Biochemist: The target is a FimD/PapC C-terminal domain-containing protein from Providencia: MTRGAIGYRRLNVIQGEKTFARLKLANDTYPPFGASVRNSNNIELGIVGEQGITWIVGIQPKDLLNLYWGNKHQCSAHVPDVINPQEIYPTIICR

The starting minibinder is: LKRFRIEADEEIAKEVADFLRRSGKVKSVSTDGDYLYFDVEDENFRKVMNEMFKKLAELLASQ

This is the structural model for those sequences.
């Protein structure tokens, strides 16, 4: 039966309000562990884990995310509308 | 000592809370609807967050 495979294909689409994502910096490195991910209203939506993996709550397509560490805004990222369906977690580049 | 709030679906929040209680590395674990709260000492922070994210991902994949 193929029903389970169809259901699992949707885990990588950003349309729910809660998701894992991989945050990356423009220089192809990861934000430090514990970095704060905030929306444009300065509300913390998640905290960066290992290898950029972050549980993010309240994410919407095209949102602007601001990453903070060392008590400073370090970079910003736009949430993509469409992600690579082969990735377990969407990758979001912070510049 | 830092206090954290994690939001997930209510059933997943309860499962992760039970997991964290059994680990013995966190304090004051509680849930309130979709929210999971816990306190963790700075020296345990990285390990607890890694274990919690792994457990959360496992639960989401099994649903």
């Amino acid at each position: 039966m193929t029903r389970g495979a169809i259901g699992y294909r949707r885990l990588n689409v950003i349309q729910g309000e809660k998701t894992f994502a991989r945050l990356k910096l423009a220089n192809d490195t990861y934000p430090p562990f514990g970095a704060s991910v905030r929306n444009s209203n300065n509300i913390e939506l998640g905290i960066v884990g290992e290898q950029g993996i972050t549980w993010i709550v309240g994410i919407q397509p095209k949102d602007l995310l601001n990453l903070y560490w060392g008590n400073k805004h370090q970079c910003s990222a736009h949430v993509p509308d469409v992600i690579n369906p082969q990735e377990i977690y969407p990758t979001i580049i912070c510049r | 000592l830092k206090r954290f709030r994690i939001e997930a679906d209510e059933e997943i929040a309860k499962e992760v809370a039970d997991f964290l209680r059994r680990s013995g590395k966190v304090k004051s674990v509680s849930t309130d609807g979709d929210y999971l709260y816990f306190d963790v000492e700075d020296e345990n922070f990285r390990k607890v967050m890694n274990e919690m994210f792994k457990k959360l991902a496992e639960l989401l994949a099994s649903q």

Structural biologist: Every structure and binding outcome here is computed, not measured.

Biochemist: Binder Arg46 lies against target Phe33 and forms a salt bridge with Glu50, while binder Phe53, also in helix 2, touches target Phe20, Gly49 and Trp55. Should R46W/F53E be avoided?

Structural biologist: Yes, predicted binding drops sharply, and no reliable pose emerges. Losing the salt bridge and putting a charge among aromatic rings could each be responsible.

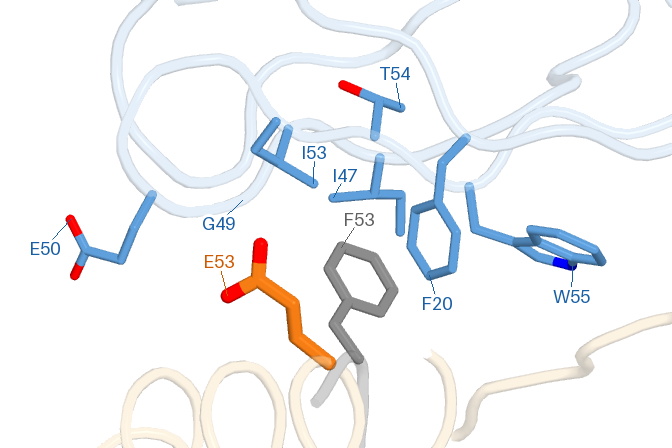
F53E overlaid on the earlier pose, with the old side chain gray, the new one orange, and target residues including Phe20 and Trp55 blue. Dashes in these pictures mark polar contacts in a single prediction; a bond that most other predictions lack is treated as absent in the text.

Biochemist: In a binder loop, Ala8 grazes target Lys18 and Trp55, and binder Asp9 grazes that lysine. How would A8W/D9Q change engagement?

Structural biologist: It greatly weakens predicted engagement, leaving the binder's placement uncertain. Tryptophan may be too bulky here, or the aspartate's charge may matter.

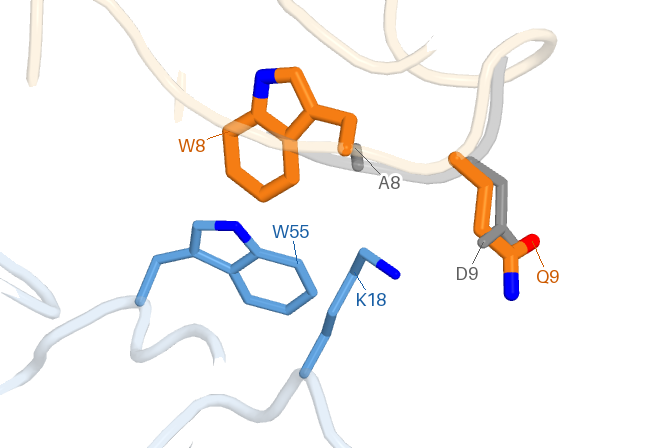
A8W/D9Q overlaid on the earlier pose, near target Lys18 and Trp55.

Biochemist: Binder Lys27, in strand 2, has no consistent target contact. Is the effect of K27V on affinity positive, negative, or null?

Structural biologist: About null, as predicted. Valine makes no lasting contact either. Binder Glu7 loses its salt bridge to target Lys18, suggesting that pairing is dispensable.

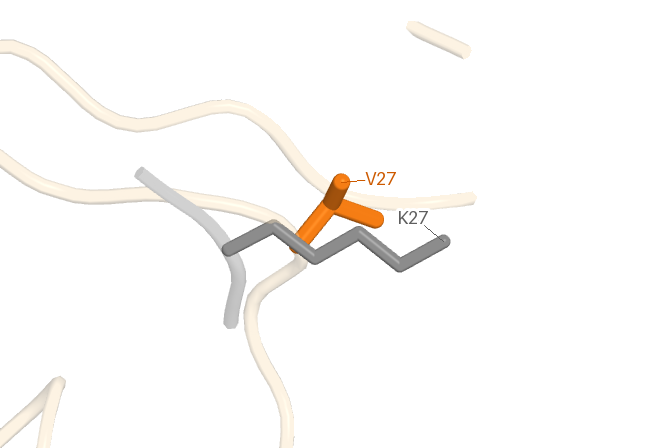
K27V, with no target residue close enough to draw.

Biochemist: In helix 2, binder Met49 touches target Phe33, and binder Leu60 meets target Phe20 and Trp55. Should M49Q/L60Q be avoided?

Structural biologist: Yes, expected binding falls steeply, with no trustworthy pose. Polar amides probably cover these aromatic surfaces poorly, though neither substitution can be singled out.

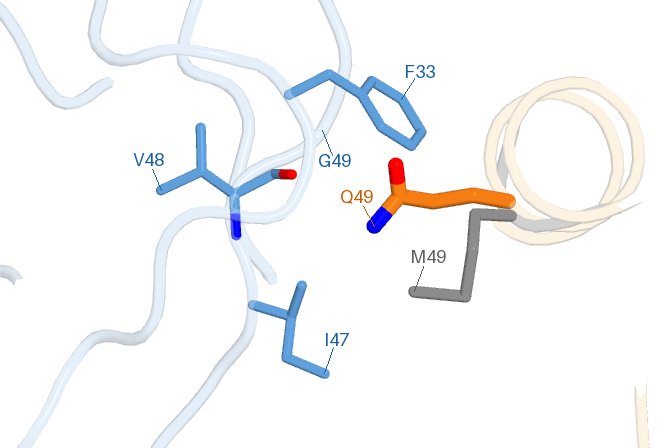
M49Q overlaid on the earlier pose, near target Phe33 and Ile47.

Biochemist: Binder Phe45, in helix 2, rests on target Phe33 and Gly34. How would F45W change engagement?

Structural biologist: It leaves modelled engagement essentially unchanged. Tryptophan touches the same residues, so the larger ring apparently fits without adding much.

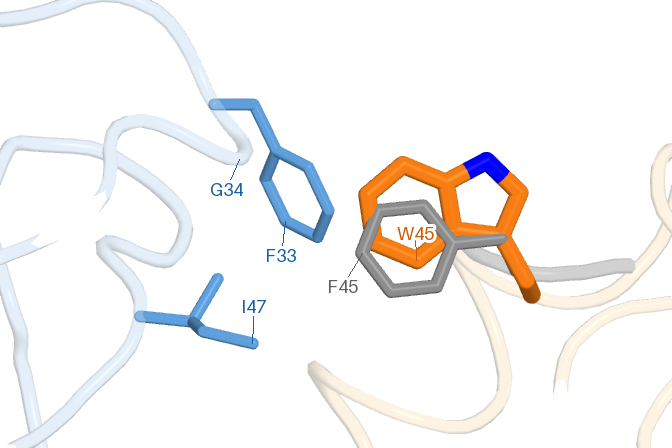
F45W beside target Phe33, Gly34 and Ile47.

Biochemist: Binder Leu56, in helix 2, sits against target Phe20 and Trp55. Is the effect of L56Y positive, negative, or null?

Structural biologist: Strongly negative for predicted affinity. No dependable pose results, perhaps because tyrosine's rigid ring and hydroxyl cannot be accommodated here.

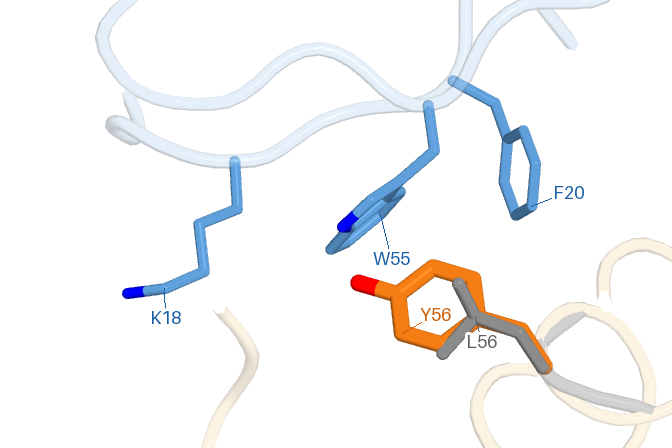
L56Y overlaid on the earlier pose, near target Lys18, Phe20 and Trp55.

Biochemist: Binder Glu7, in strand 1, touches target Val57, pairs with Lys18 and makes a backbone hydrogen bond to Trp55. Binder Phe45 covers target Phe33 and Gly34. Should E7S/F45Y be avoided?

Structural biologist: Yes, predicted binding drops, so the starting design remains the running best. Serine keeps the backbone bond and target Val57 but loses Lys18, while tyrosine keeps only target Phe33. Since the salt bridge seems dispensable, reduced packing at either position may be the cost.

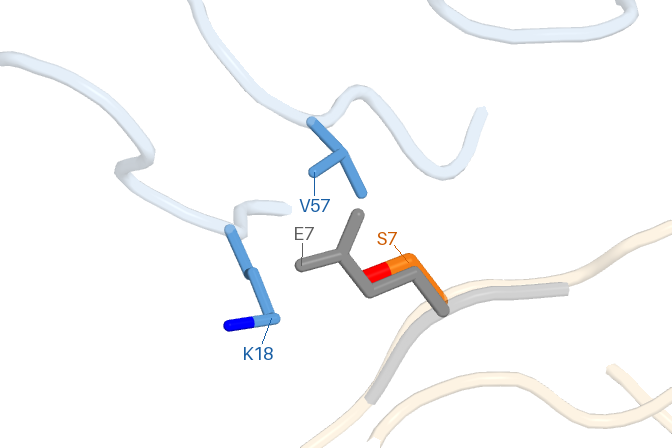
E7S beside target Lys18 and Val57.

Biochemist: Binder Met49 contacts target Phe33, and binder Leu56 contacts target Phe20 and Trp55. How would M49Y/L56M change engagement?

Structural biologist: It strengthens predicted engagement and becomes the running best. Tyrosine spans target Phe33, Ile47 and Gly49 and hydrogen-bonds to the Ile47 backbone, while methionine keeps leucine's partners. As the pose shifts, binder Asn50 gains a hydrogen bond to the target Glu50 backbone, binder Phe53 trades target Gly49 for Ile53 and Thr54, and binder Phe4 leaves target Ile47. Tyrosine's wider reach and methionine's flexibility may both help.

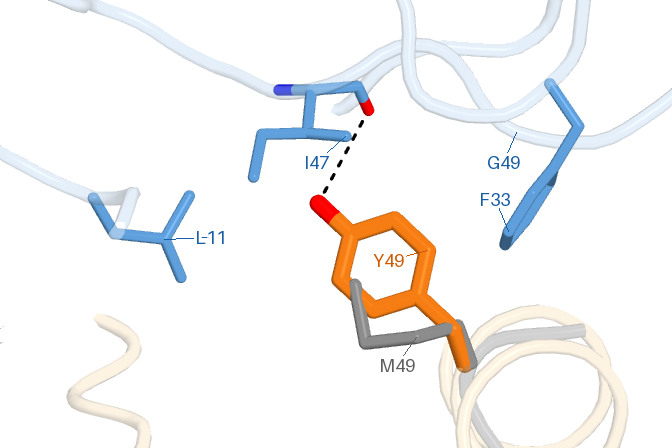
M49Y near target Phe33, Ile47 and Gly49, with the old binder overlaid on the new pose.

Biochemist: Binder Arg46 still touches target Phe33 and pairs with Glu50. Is the effect of R46I positive, negative, or null?

Structural biologist: Strongly negative for computed affinity, with no credible pose. Short, branched and uncharged, isoleucine cannot form the salt bridge, which probably helps anchor the helix.

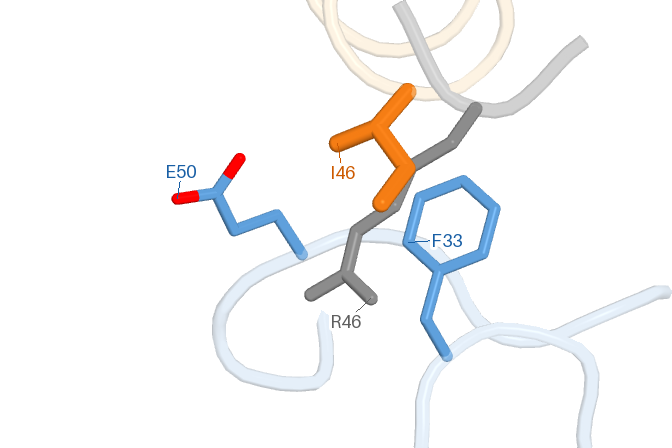
R46I beside target Phe33 and Glu50.

Biochemist: Binder Asp39, in strand 3, makes no stable target contact. Should D39A be avoided?

Structural biologist: Not necessarily; it's predicted to be neutral, and isn't kept. Alanine also lacks a regular partner. In a shifted pose, binder Phe53 regains target Gly49, while binder Tyr49 loses its hydrogen bond.

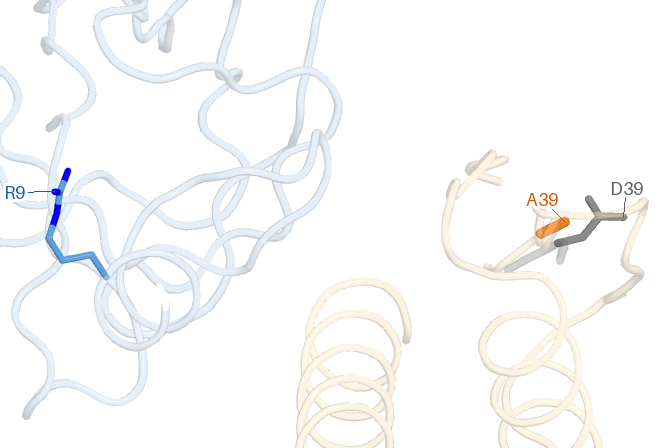
D39A with target Arg9.

Biochemist: Binder Arg3 and Tyr35, in strands 1 and 3, also lack persistent target contacts. How would R3I/Y35H change engagement?

Structural biologist: Predicted engagement is about the same, and the running best stands. The pose moves, but neither new residue settles against the target, which likely explains the tolerance.

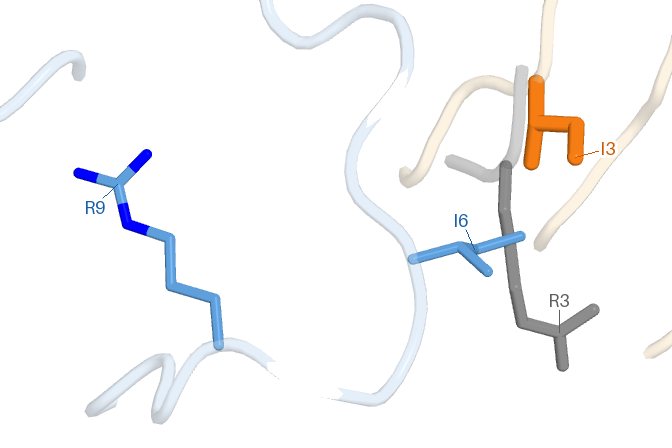
R3I with target Ile6 and Arg9.

Biochemist: Binder Ile6, in strand 1, brushes target Trp55. Binder Tyr49 covers target Phe33, Ile47 and Gly49, with its hydrogen bond. Is the effect of I6S/Y49V positive, negative, or null?

Structural biologist: Very negative in the prediction, with no reliable placement. Valine may be too short to cover that patch, and serine may destabilize the binder's own fold.

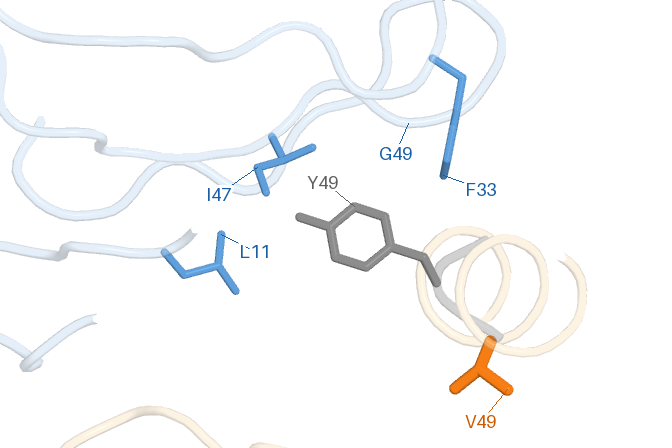
Y49V overlaid on the earlier pose, near target Phe33, Ile47 and Gly49.

Biochemist: Binder Lys2, in strand 1, has no regular target partner, while binder Ala57, in helix 2, meets target Phe20 and Tyr89. Should K2W/A57L be avoided?

Structural biologist: Yes, modelled binding drops. Tryptophan skims target Ile47, and leucine keeps alanine's partners. The pose shifts, giving binder Ala8 a backbone hydrogen bond to target Lys18 but bringing binder Glu7 near target Glu17. Added bulk may be pushing those like charges together.

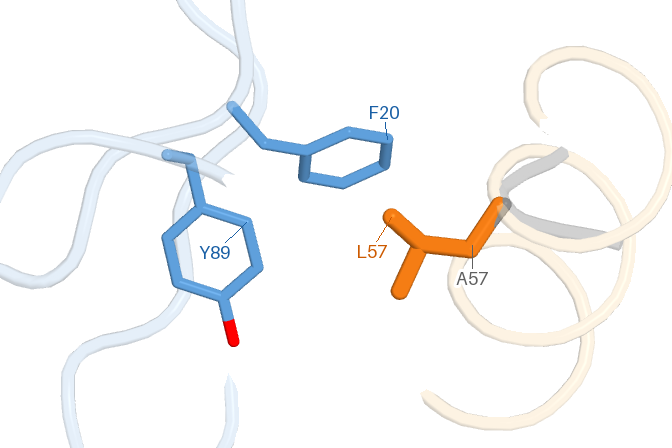
A57L near target Phe20 and Tyr89, with the old binder overlaid on the new pose.

Biochemist: Binder Phe53 lies against target Phe20, Ile53, Thr54 and Trp55. How would F53L change engagement?

Structural biologist: It strengthens predicted engagement and is carried forward. In the shifted pose, leucine touches only target Phe20, and binder Tyr49 loses its hydrogen bond, so the contacts don't explain the gain. A smaller hydrophobic residue may let the helix sit more comfortably.

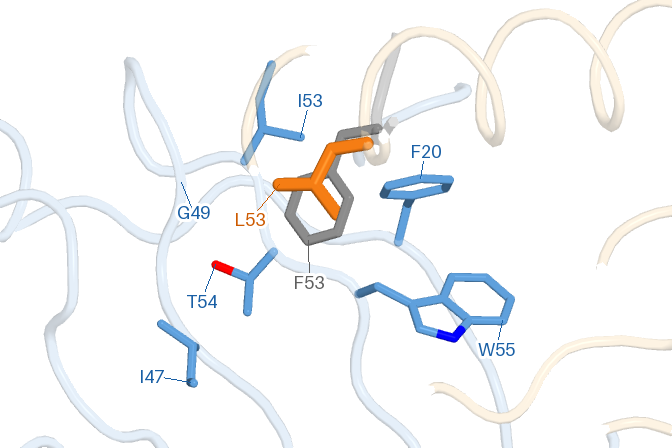
F53L with target Phe20, Ile53, Thr54 and Trp55.

Biochemist: Binder Phe45 and Arg46 both touch target Phe33, and the arginine pairs with target Glu50. Is the effect of F45M/R46L positive, negative, or null?

Structural biologist: Negative for predicted affinity. Methionine only grazes target Phe33, and leucine keeps that contact without the salt bridge. Those losses probably outweigh binder Tyr49 recovering its hydrogen bond.

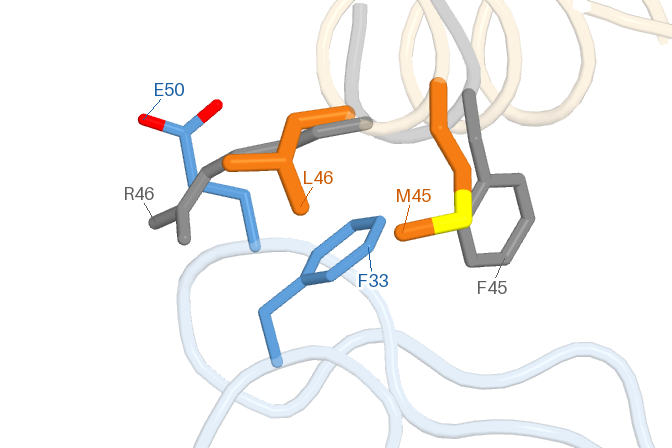
F45M/R46L beside target Phe33 and Glu50.

Biochemist: Binder Ala8 lightly touches target Lys18 and Trp55, and binder Leu60 rests on target Phe20 and Trp55. Should A8S/L60I be avoided?

Structural biologist: No, it boosts predicted binding and becomes the running best. Both residues keep the same partners, so the contacts offer no explanation, and neither substitution earns sole credit.

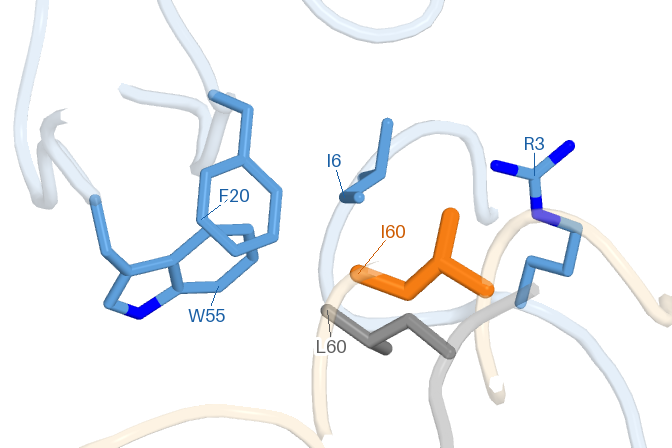
L60I with target residues including Phe20 and Trp55.

Biochemist: Which design is best overall?

Structural biologist: The one carrying A8S/M49Y/F53L/L56M/L60I, which has a confidently modelled interface and is predicted to bind far better than the start: LKRFRIESDEEIAKEVADFLRRSGKVKSVSTDGDYLYFDVEDENFRKVYNEMLKKMAELIASQ

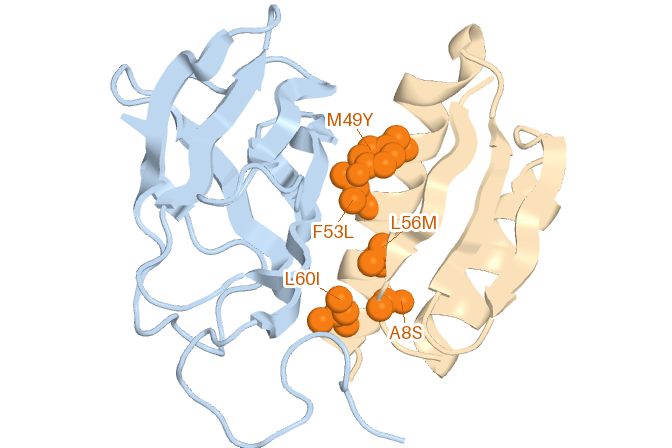
The final complex, with the target pale blue, the binder pale orange and the substituted side chains as orange spheres.

Biochemist: What does this target want from a binder?

Structural biologist: The predictions favor a helix covering two aromatic patches. Around target Phe33, they favor binder Phe45 or Trp45, Tyr49 reaching toward target Ile47, and binder Arg46 and Asn50 engaging target Glu50. The tyrosine's hydrogen bond appears optional. Around target Phe20 and Trp55, they favor moderately sized hydrophobic side chains, namely binder Leu53, Met56 and Ile60, alongside a small Ala57. Outside the helix, binder Glu7 supplies a backbone hydrogen bond and packing, next to a small residue at position 8.

Single substitutions argue against isoleucine at binder position 46 and tyrosine at 56. Paired ones suggest, less directly, avoiding other uncharged residues at 46, glutamine or valine at 49, glutamate at 53, glutamine at 60, and bulk at 8 or 57.